Q: The target is 5-carboxymethyl-2-hydroxymuconate isomerase from Robiginitomaculaceae: MPHIIVEHSKGIAKTLYIQRLLGHLHEAAMAMPALPTGGIRTRAQSFERYRVGDGVLGREFIYITVRIGQGREDATKREIGDVLFKVLTDFTKEHFDAGNPLSLGLELQEIKKDWTWKKNNIHDIIKGTSNG

The starting binder is a nanobody, numbered sequentially along its chain: QVQLVESGGGLVQAEGSLRLSCLVSGDDVDPYFLGWYRQAPGKQREFVARISIVGVIHYADSVRGRFTISKDNSKKTLYLQMGSLQPEDTAVYYCRLNYLGSYWGQGTQVTVSS

Folding the sequences together gives this model.
């Protein structure tokens, strides 16, 4: 049920390996009990046509949308946002240190309980193969 | 690179106490999580306790109320205070650090005799 959605400019993928970012985000998410492992979906979308800020070519972006079911406490939601954004800022630190233009963001959204439908056997498969 | 070294394990009688330490050395990073796992003979490694970068603490049900996790940032050391130890707590205890991946220590043996 937790969604971790990375949207990024195609240009940033020339210097950053997005699949590795997904791996780090997913691993951090698995360490948070509020994000049941069997429900985590981490993915990326590349945008070939974009403009950032003042529109000068070479401005890049990475934006994370985290979608979780409603009902978690504000402190829990704050932890999720803080942890996942720190992964992103740590992952991109060298890009910023080099002075290269990059816009980062993260947003947490809540999914209304009455307007979601699910069927998922991954929770059961994980319980049957490990106790991690 | 980051290295983790556990210490403080040993033999203790049931109902006794031990304090484990995990020294974090190498690059100075702000880990997303620091935690303890354990592996008993013939069993899979299991979660014991963790503390997040924002200070939120979680315990496995089997140790809640008996174990206390803490950290000292000035000494770069993670602790696990273990009380009311029972024979079923016997295991190799591992320190784990999560920062752009996972880092594990070599483990320290805890043996609880009846």
């Amino acid at each position: 049920m937790p969604h971790i959605i990375v949207e990024h400019s195609k240009g940033i993928a020339k210097t950053l390996y997005i699949q590795r970012l997904l791996g780090h985000l997913h691993e951090a998410a698995m360490a948070m009990p509020a994000l049941p492992t069997g429900g985590i979906r981490t993915r990326a979308q590349s945008f070939e046509r974009y403009r950032v800020g003042d529109g000068v070519l070479g401005r890049e972006f990475i934006y994370i949308t985290v979608r979780i079911g409603q009902g978690r406490e504000d402190a829990t939601k704050r932890e999720i946002g803080d942890v996942l954004f720190k992964v992103l800022t740590d992952f991109t630190k060298e890009h910023f240190d080099a002075g290269n233009p990059l816009s980062l963001g993260l947003e947490l959204q809540e999914i209304k309980k009455d307007w979601t439908w699910k069927k998922n056997n991954i929770h059961d498969i994980i319980k049957g193969t490990s106790n991690g | 690179q980051v290295q983790l070294v556990e210490s403080g394990g040993g033999l203790v009688q049931a109902e006794g106490s031990l304090r484990l330490s995990c020294l974090v050395s190498g690059d100075d990073v702000d880990p997303y999580f620091l935690g303890w796992y354990r592996q008993a003979p013939g069993k899979q490694r299991e979660f014991v306790a963790r503390i997040s970068i924002v200070g939120v603490i979680h315990y496995a049900d089997s140790v809640r109320g008996r174990f206390t996790i803490s950290k000292d940032n000035s000494k770069k050391t993670l602790y696990l205070q273990m009380g009311s130890l029972q024979p079923e707590d016997t295991a190799v205890y591992y320190c784990r650090l999560n920062y752009l991946g996972s880092y594990w220590g070599q483990g320290t043996q805890v043996t609880v005799s009846s």

A: Every structure and effect on binding here is computed, not measured.

Q: The first variant combines D30→G and Y99→W. Binder D30 grazes target K86, and Y99 rests against target D90. Do they undermine the starting design's hold?

A: Yes, predicted binding falls sharply, with no reliable bound structure. Glycine may loosen CDR1, or tryptophan may fit poorly beside D90. The start remains the reference.

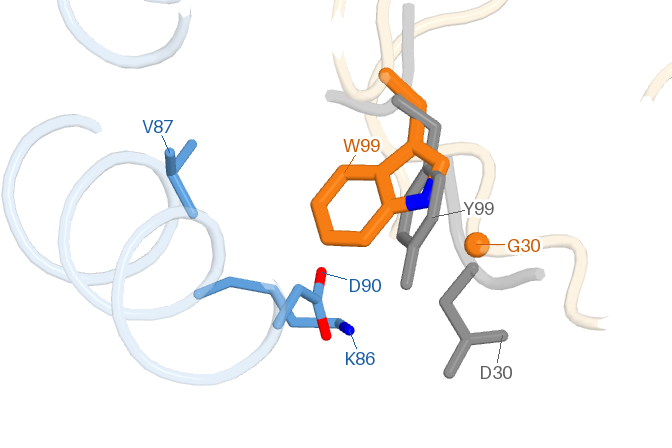
Y99→W and D30→G laid onto the earlier pose near K86, V87 and D90, with old side chains gray, new ones orange and target residues blue. Each close-up shows one of several predicted models, with close polar atoms joined by dashes; a bond that most other predictions lack is treated as absent in the text.

Q: Binder H58 lies against target P33, while G101 skims target H24 and E27. Are H58→W and G101→H likely to make the binder stickier?

A: No, it is predicted to be far less sticky, with no convincing placement. Both mutations add bulk, so either could crowd the interface.

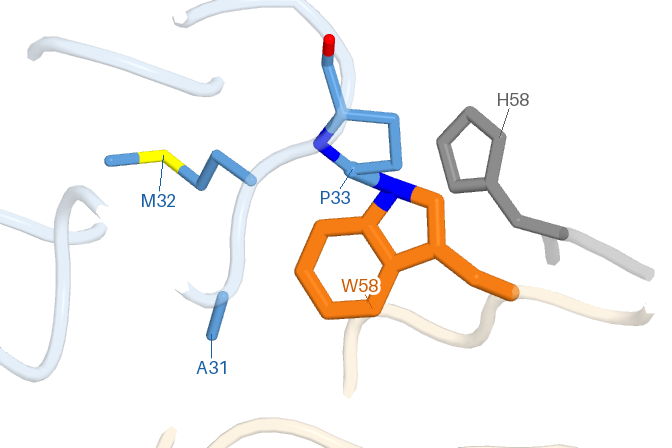
H58→W beside target A31, M32 and P33.

Q: Binder Y99 contacts target D90, and S102 hydrogen-bonds to target E27 through backbone and side chain. Does a variant with Y99→S and S102→D bind more tightly?

A: No, computed binding is much weaker, and the complex is uncertain. Aspartate could repel E27, while serine gives up the ring against D90; their effects cannot be separated.

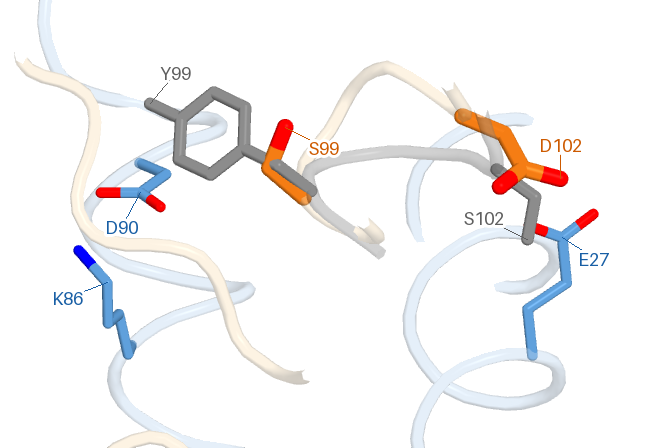
S102→D and Y99→S with target E27, K86 and D90.

Q: Binder D30 only brushes target K86, while I53 sits against it. Verdict on D30→Q with I53→L?

A: Beneficial in the prediction, so this becomes the reference. Q30 settles against K86, and L53 touches both K86 and target V83. Glutamine's longer reach and leucine's different branching may cover this helix better, though neither is tested alone.

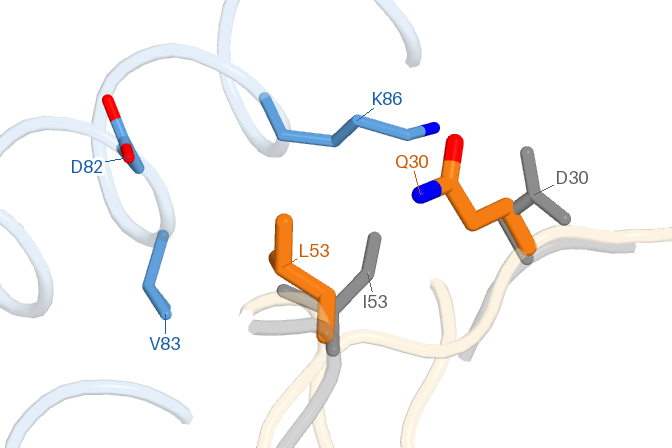
I53→L and D30→Q near target D82, V83 and K86.

Q: Binder V56 touches target E79, and R96 forms a salt bridge with target E27. What verdict would you give V56→W with R96→D?

A: Strongly unfavourable; predicted binding drops and no dependable pose emerges. Reversing the charge opposite E27 plausibly turns attraction into repulsion, though the tryptophan may contribute.

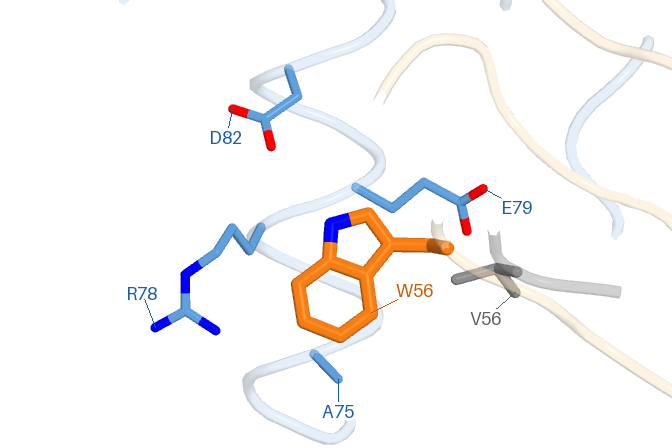
V56→W beside target A75, R78, E79 and D82.

Q: Binder S52 touches and hydrogen-bonds to target E79, and L53 covers target V83 and K86. Do S52→H and L53→V undermine what the reference does well?

A: Yes, severely in the prediction, leaving the binder's position unresolved. Histidine may be too large to replace serine's hydrogen bond, and valine may be too short to match leucine's reach.

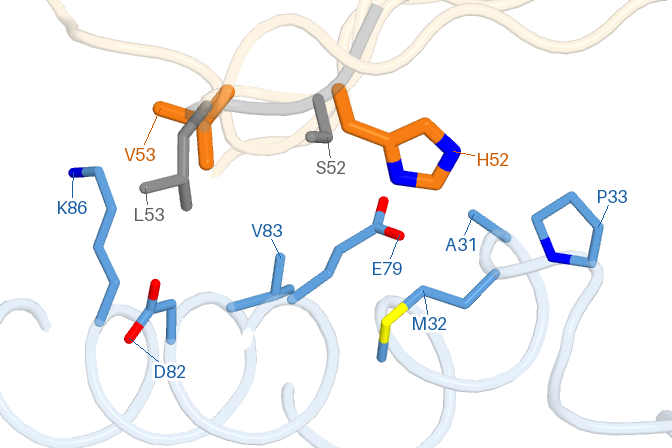
S52→H and L53→V with target residues including E79, V83 and K86.

Q: Binder V54 nestles against target E79 and D82. Is V54→Y likely to make the binder stickier?

A: No, it is expected to be less sticky. Y54 keeps D82 but loses E79, and binder Q30 loses target K86. The ring may shift the neighbouring loops out of place.

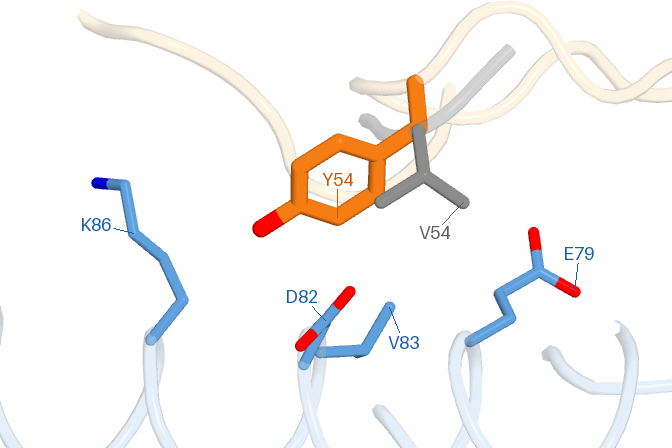
V54→Y near target E79, D82, V83 and K86.

Q: Binder Y32 lies across target K86, V87 and D90, hydrogen-bonding to D90. Does the Y32→E variant bind more tightly than the reference?

A: No, predicted binding is far weaker, with no credible complex. This single mutation suggests that tyrosine's ring and hydroxyl suit the site. Glutamate offers less nonpolar surface to V87 and could repel D90, despite the nearby lysine.

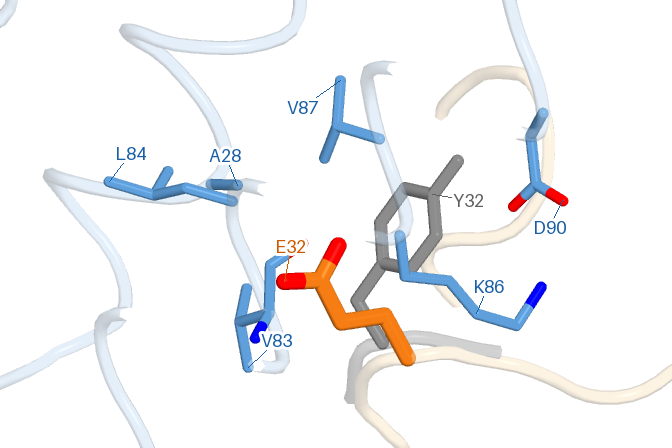
Y32→E laid onto the earlier pose among target residues including K86, V87 and D90.

Q: Binder R50 touches target A31 and hydrogen-bonds to its backbone, while L100 sits against target H24, D90 and F91. Verdict on R50→S with L100→P?

A: Highly detrimental as computed, with no trustworthy docking. Serine probably cannot reach A31, and proline could distort CDR3 while removing leucine's hydrophobic contact. Either might suffice.

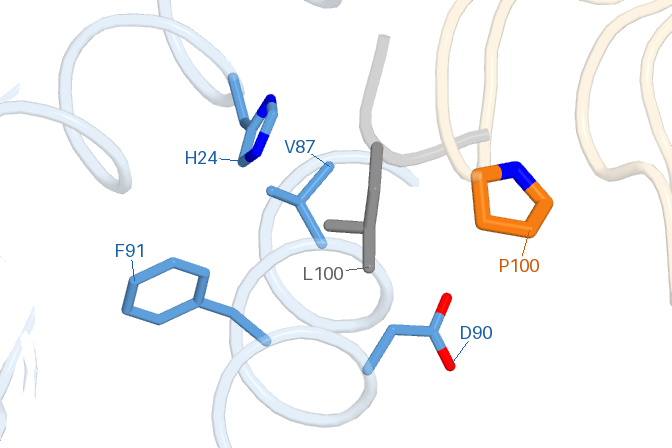
L100→P laid onto the earlier pose near target H24, V87, D90 and F91.

Q: Binder V29, in CDR1, has no lasting contact with the target. What verdict would you give V29→I?

A: Favourable; predicted binding goes up, and the mutation joins the reference. I29 also stays clear of the target, but binder F33 gains contact with target A28. The extra carbon may subtly reposition the loop, an effect its own contacts cannot explain.

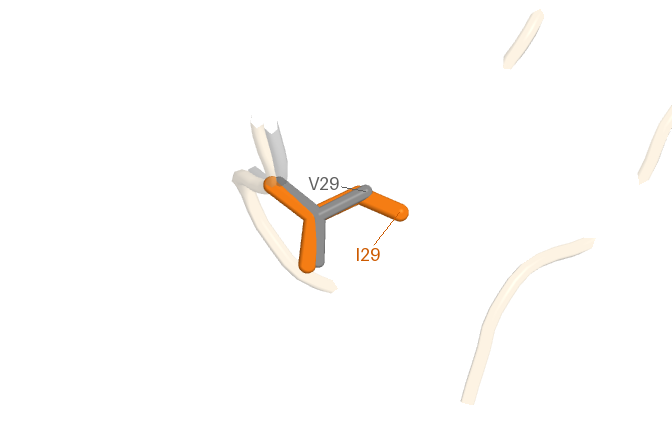
V29→I, with no target residue near enough to be drawn.

Q: With I29 in place, binder V54 still meets target E79 and D82. Does V54→Y undermine this reference?

A: Yes, and this time the predicted loss is large. Y54 touches D82 and V83 but abandons E79. Binder Q30 again loses target K86, and binder L53 loses V83. In both backgrounds, tyrosine appears to disturb its neighbours' fit.

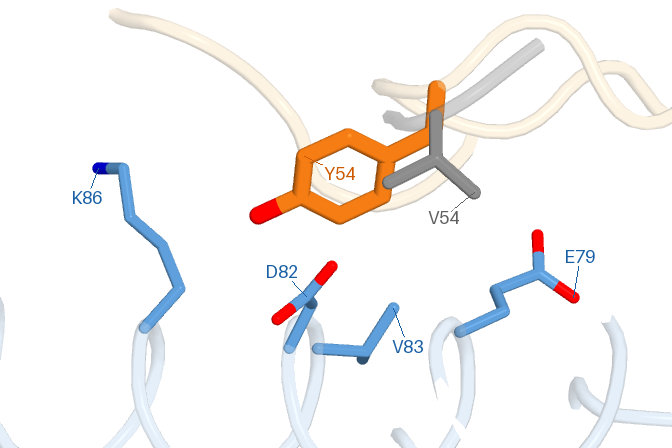
V54→Y in the I29 background, near target E79, D82, V83 and K86.

Q: Binder Y32 spans target K86, V87 and D90, hydrogen-bonding to the last, and F33 covers target A28, A31, M32 and V83. Are Y32→M and F33→D likely to make the binder stickier?

A: No, it is modelled as much less sticky, without a settled pose. Methionine lacks tyrosine's hydroxyl, and aspartate puts a charge against a hydrophobic patch. Both are plausible causes.

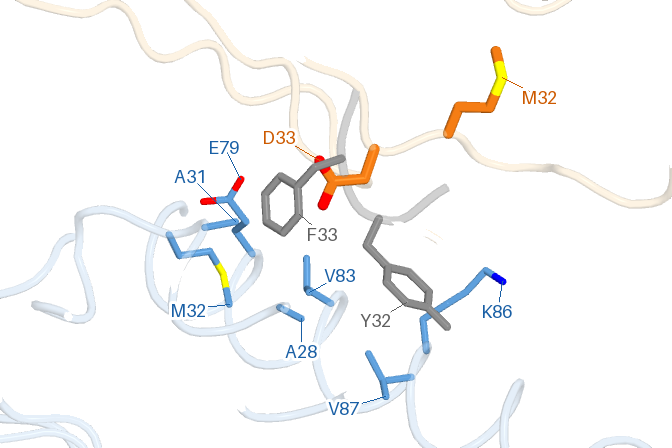
F33→D and Y32→M laid onto the earlier pose near target residues including A28, A31, M32, V83 and V87.

Q: The backbone of binder G101 now hydrogen-bonds to target H24. Does the G101→K variant bind more tightly?

A: No, computed binding is far weaker, and the arrangement is unreliable. Lysine might seem suited to nearby target E27, but this position may need glycine's small size or backbone freedom. That would also fit the earlier histidine variant.

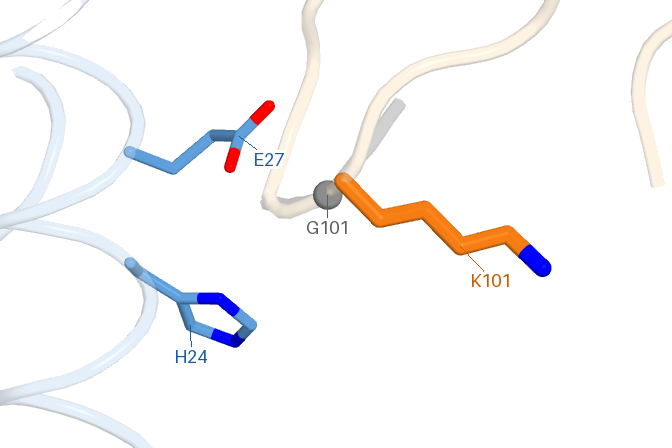
G101→K beside target H24 and E27.

Q: Binder V56 rests on target E79, and N98 lightly touches target E27 and A28. Verdict on V56→T with N98→I?

A: Beneficial by prediction, and both enter the reference. T56 keeps its contact with E79 and adds a hydrogen bond, while I98 leans on E27. Threonine supplies a hydroxyl in a valine-like shape, and isoleucine may suit glutamate's nonpolar stem, but neither can take sole credit. The gain comes despite lost packing between binder S52 and target E79, L53 and target V83, and V54 and target D82.

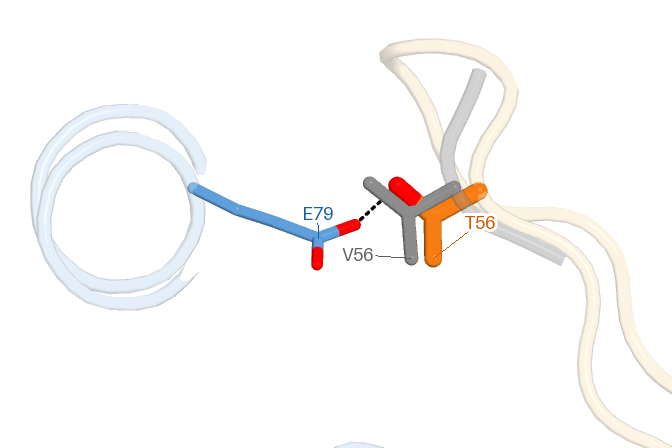
V56→T beside target E79.

Q: Binder T56 touches and hydrogen-bonds to target E79. What verdict would you give T56→R?

A: Neutral; predicted binding is about flat, so the reference keeps threonine. R56 lies against E79, forms a salt bridge with it and hydrogen-bonds to target T76, while binder L53 regains target V83. The cost of immobilising and desolvating arginine may offset these contacts.

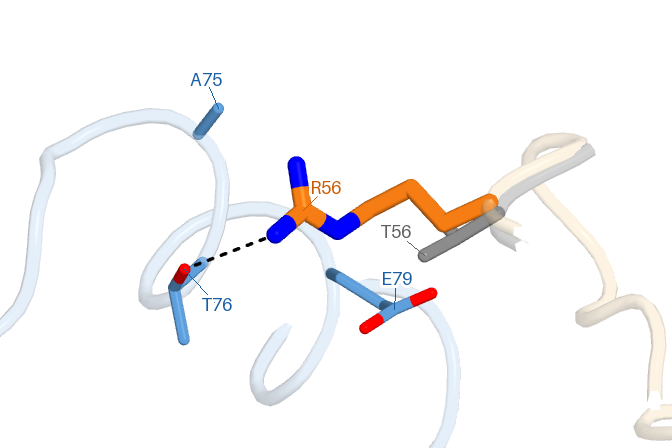
T56→R near target A75, T76 and E79.

Q: Which design is best overall?

A: The one carrying V29→I, D30→Q, I53→L, V56→T and N98→I. It is predicted to bind far better than the start, though its modelled interface is only moderately certain.

Its sequence is: QVQLVESGGGLVQAEGSLRLSCLVSGDDIQPYFLGWYRQAPGKQREFVARISLVGTIHYADSVRGRFTISKDNSKKTLYLQMGSLQPEDTAVYYCRLIYLGSYWGQGTQVTVSS

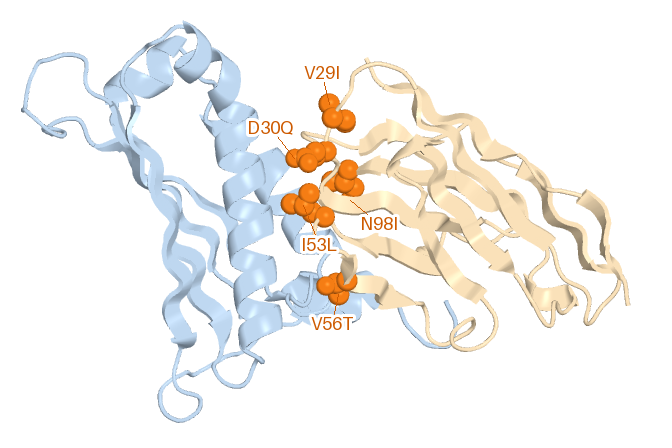
The final complex, with the target pale blue, the binder pale orange and side chains differing from the start as orange spheres.

Q: What does this target want from a binder?

A: The predictions favour aromatic and aliphatic side chains across its helices. Binder Y32 covers target K86 and V87 and hydrogen-bonds to D90, while binder F33 fills the hydrophobic patch of target A28, A31, M32 and V83. Binder Q30 and L53 meet target K86, binder Y99 and L100 meet target D90, and L100 also reaches target H24 and F91. Behind the interface, isoleucine is preferred to valine at binder position 29.

The target's glutamates appear to want hydrogen-bond donors or positive charge. Target E27 takes binder R96 and S102, with I98 alongside. Target E79 takes binder S52 and either threonine or arginine at 56. Binder R50 reaches the backbone of target A31, and binder H58 rests on target P33.

The clearest things to avoid, from single mutations, are glutamate at binder position 32, tyrosine in place of the compact V54, and lysine in place of G101, whose backbone bonds to target H24 and E27. Paired mutations also argue, less directly, against acidic residues facing E27 or the hydrophobic patch, and against proline at binder position 100.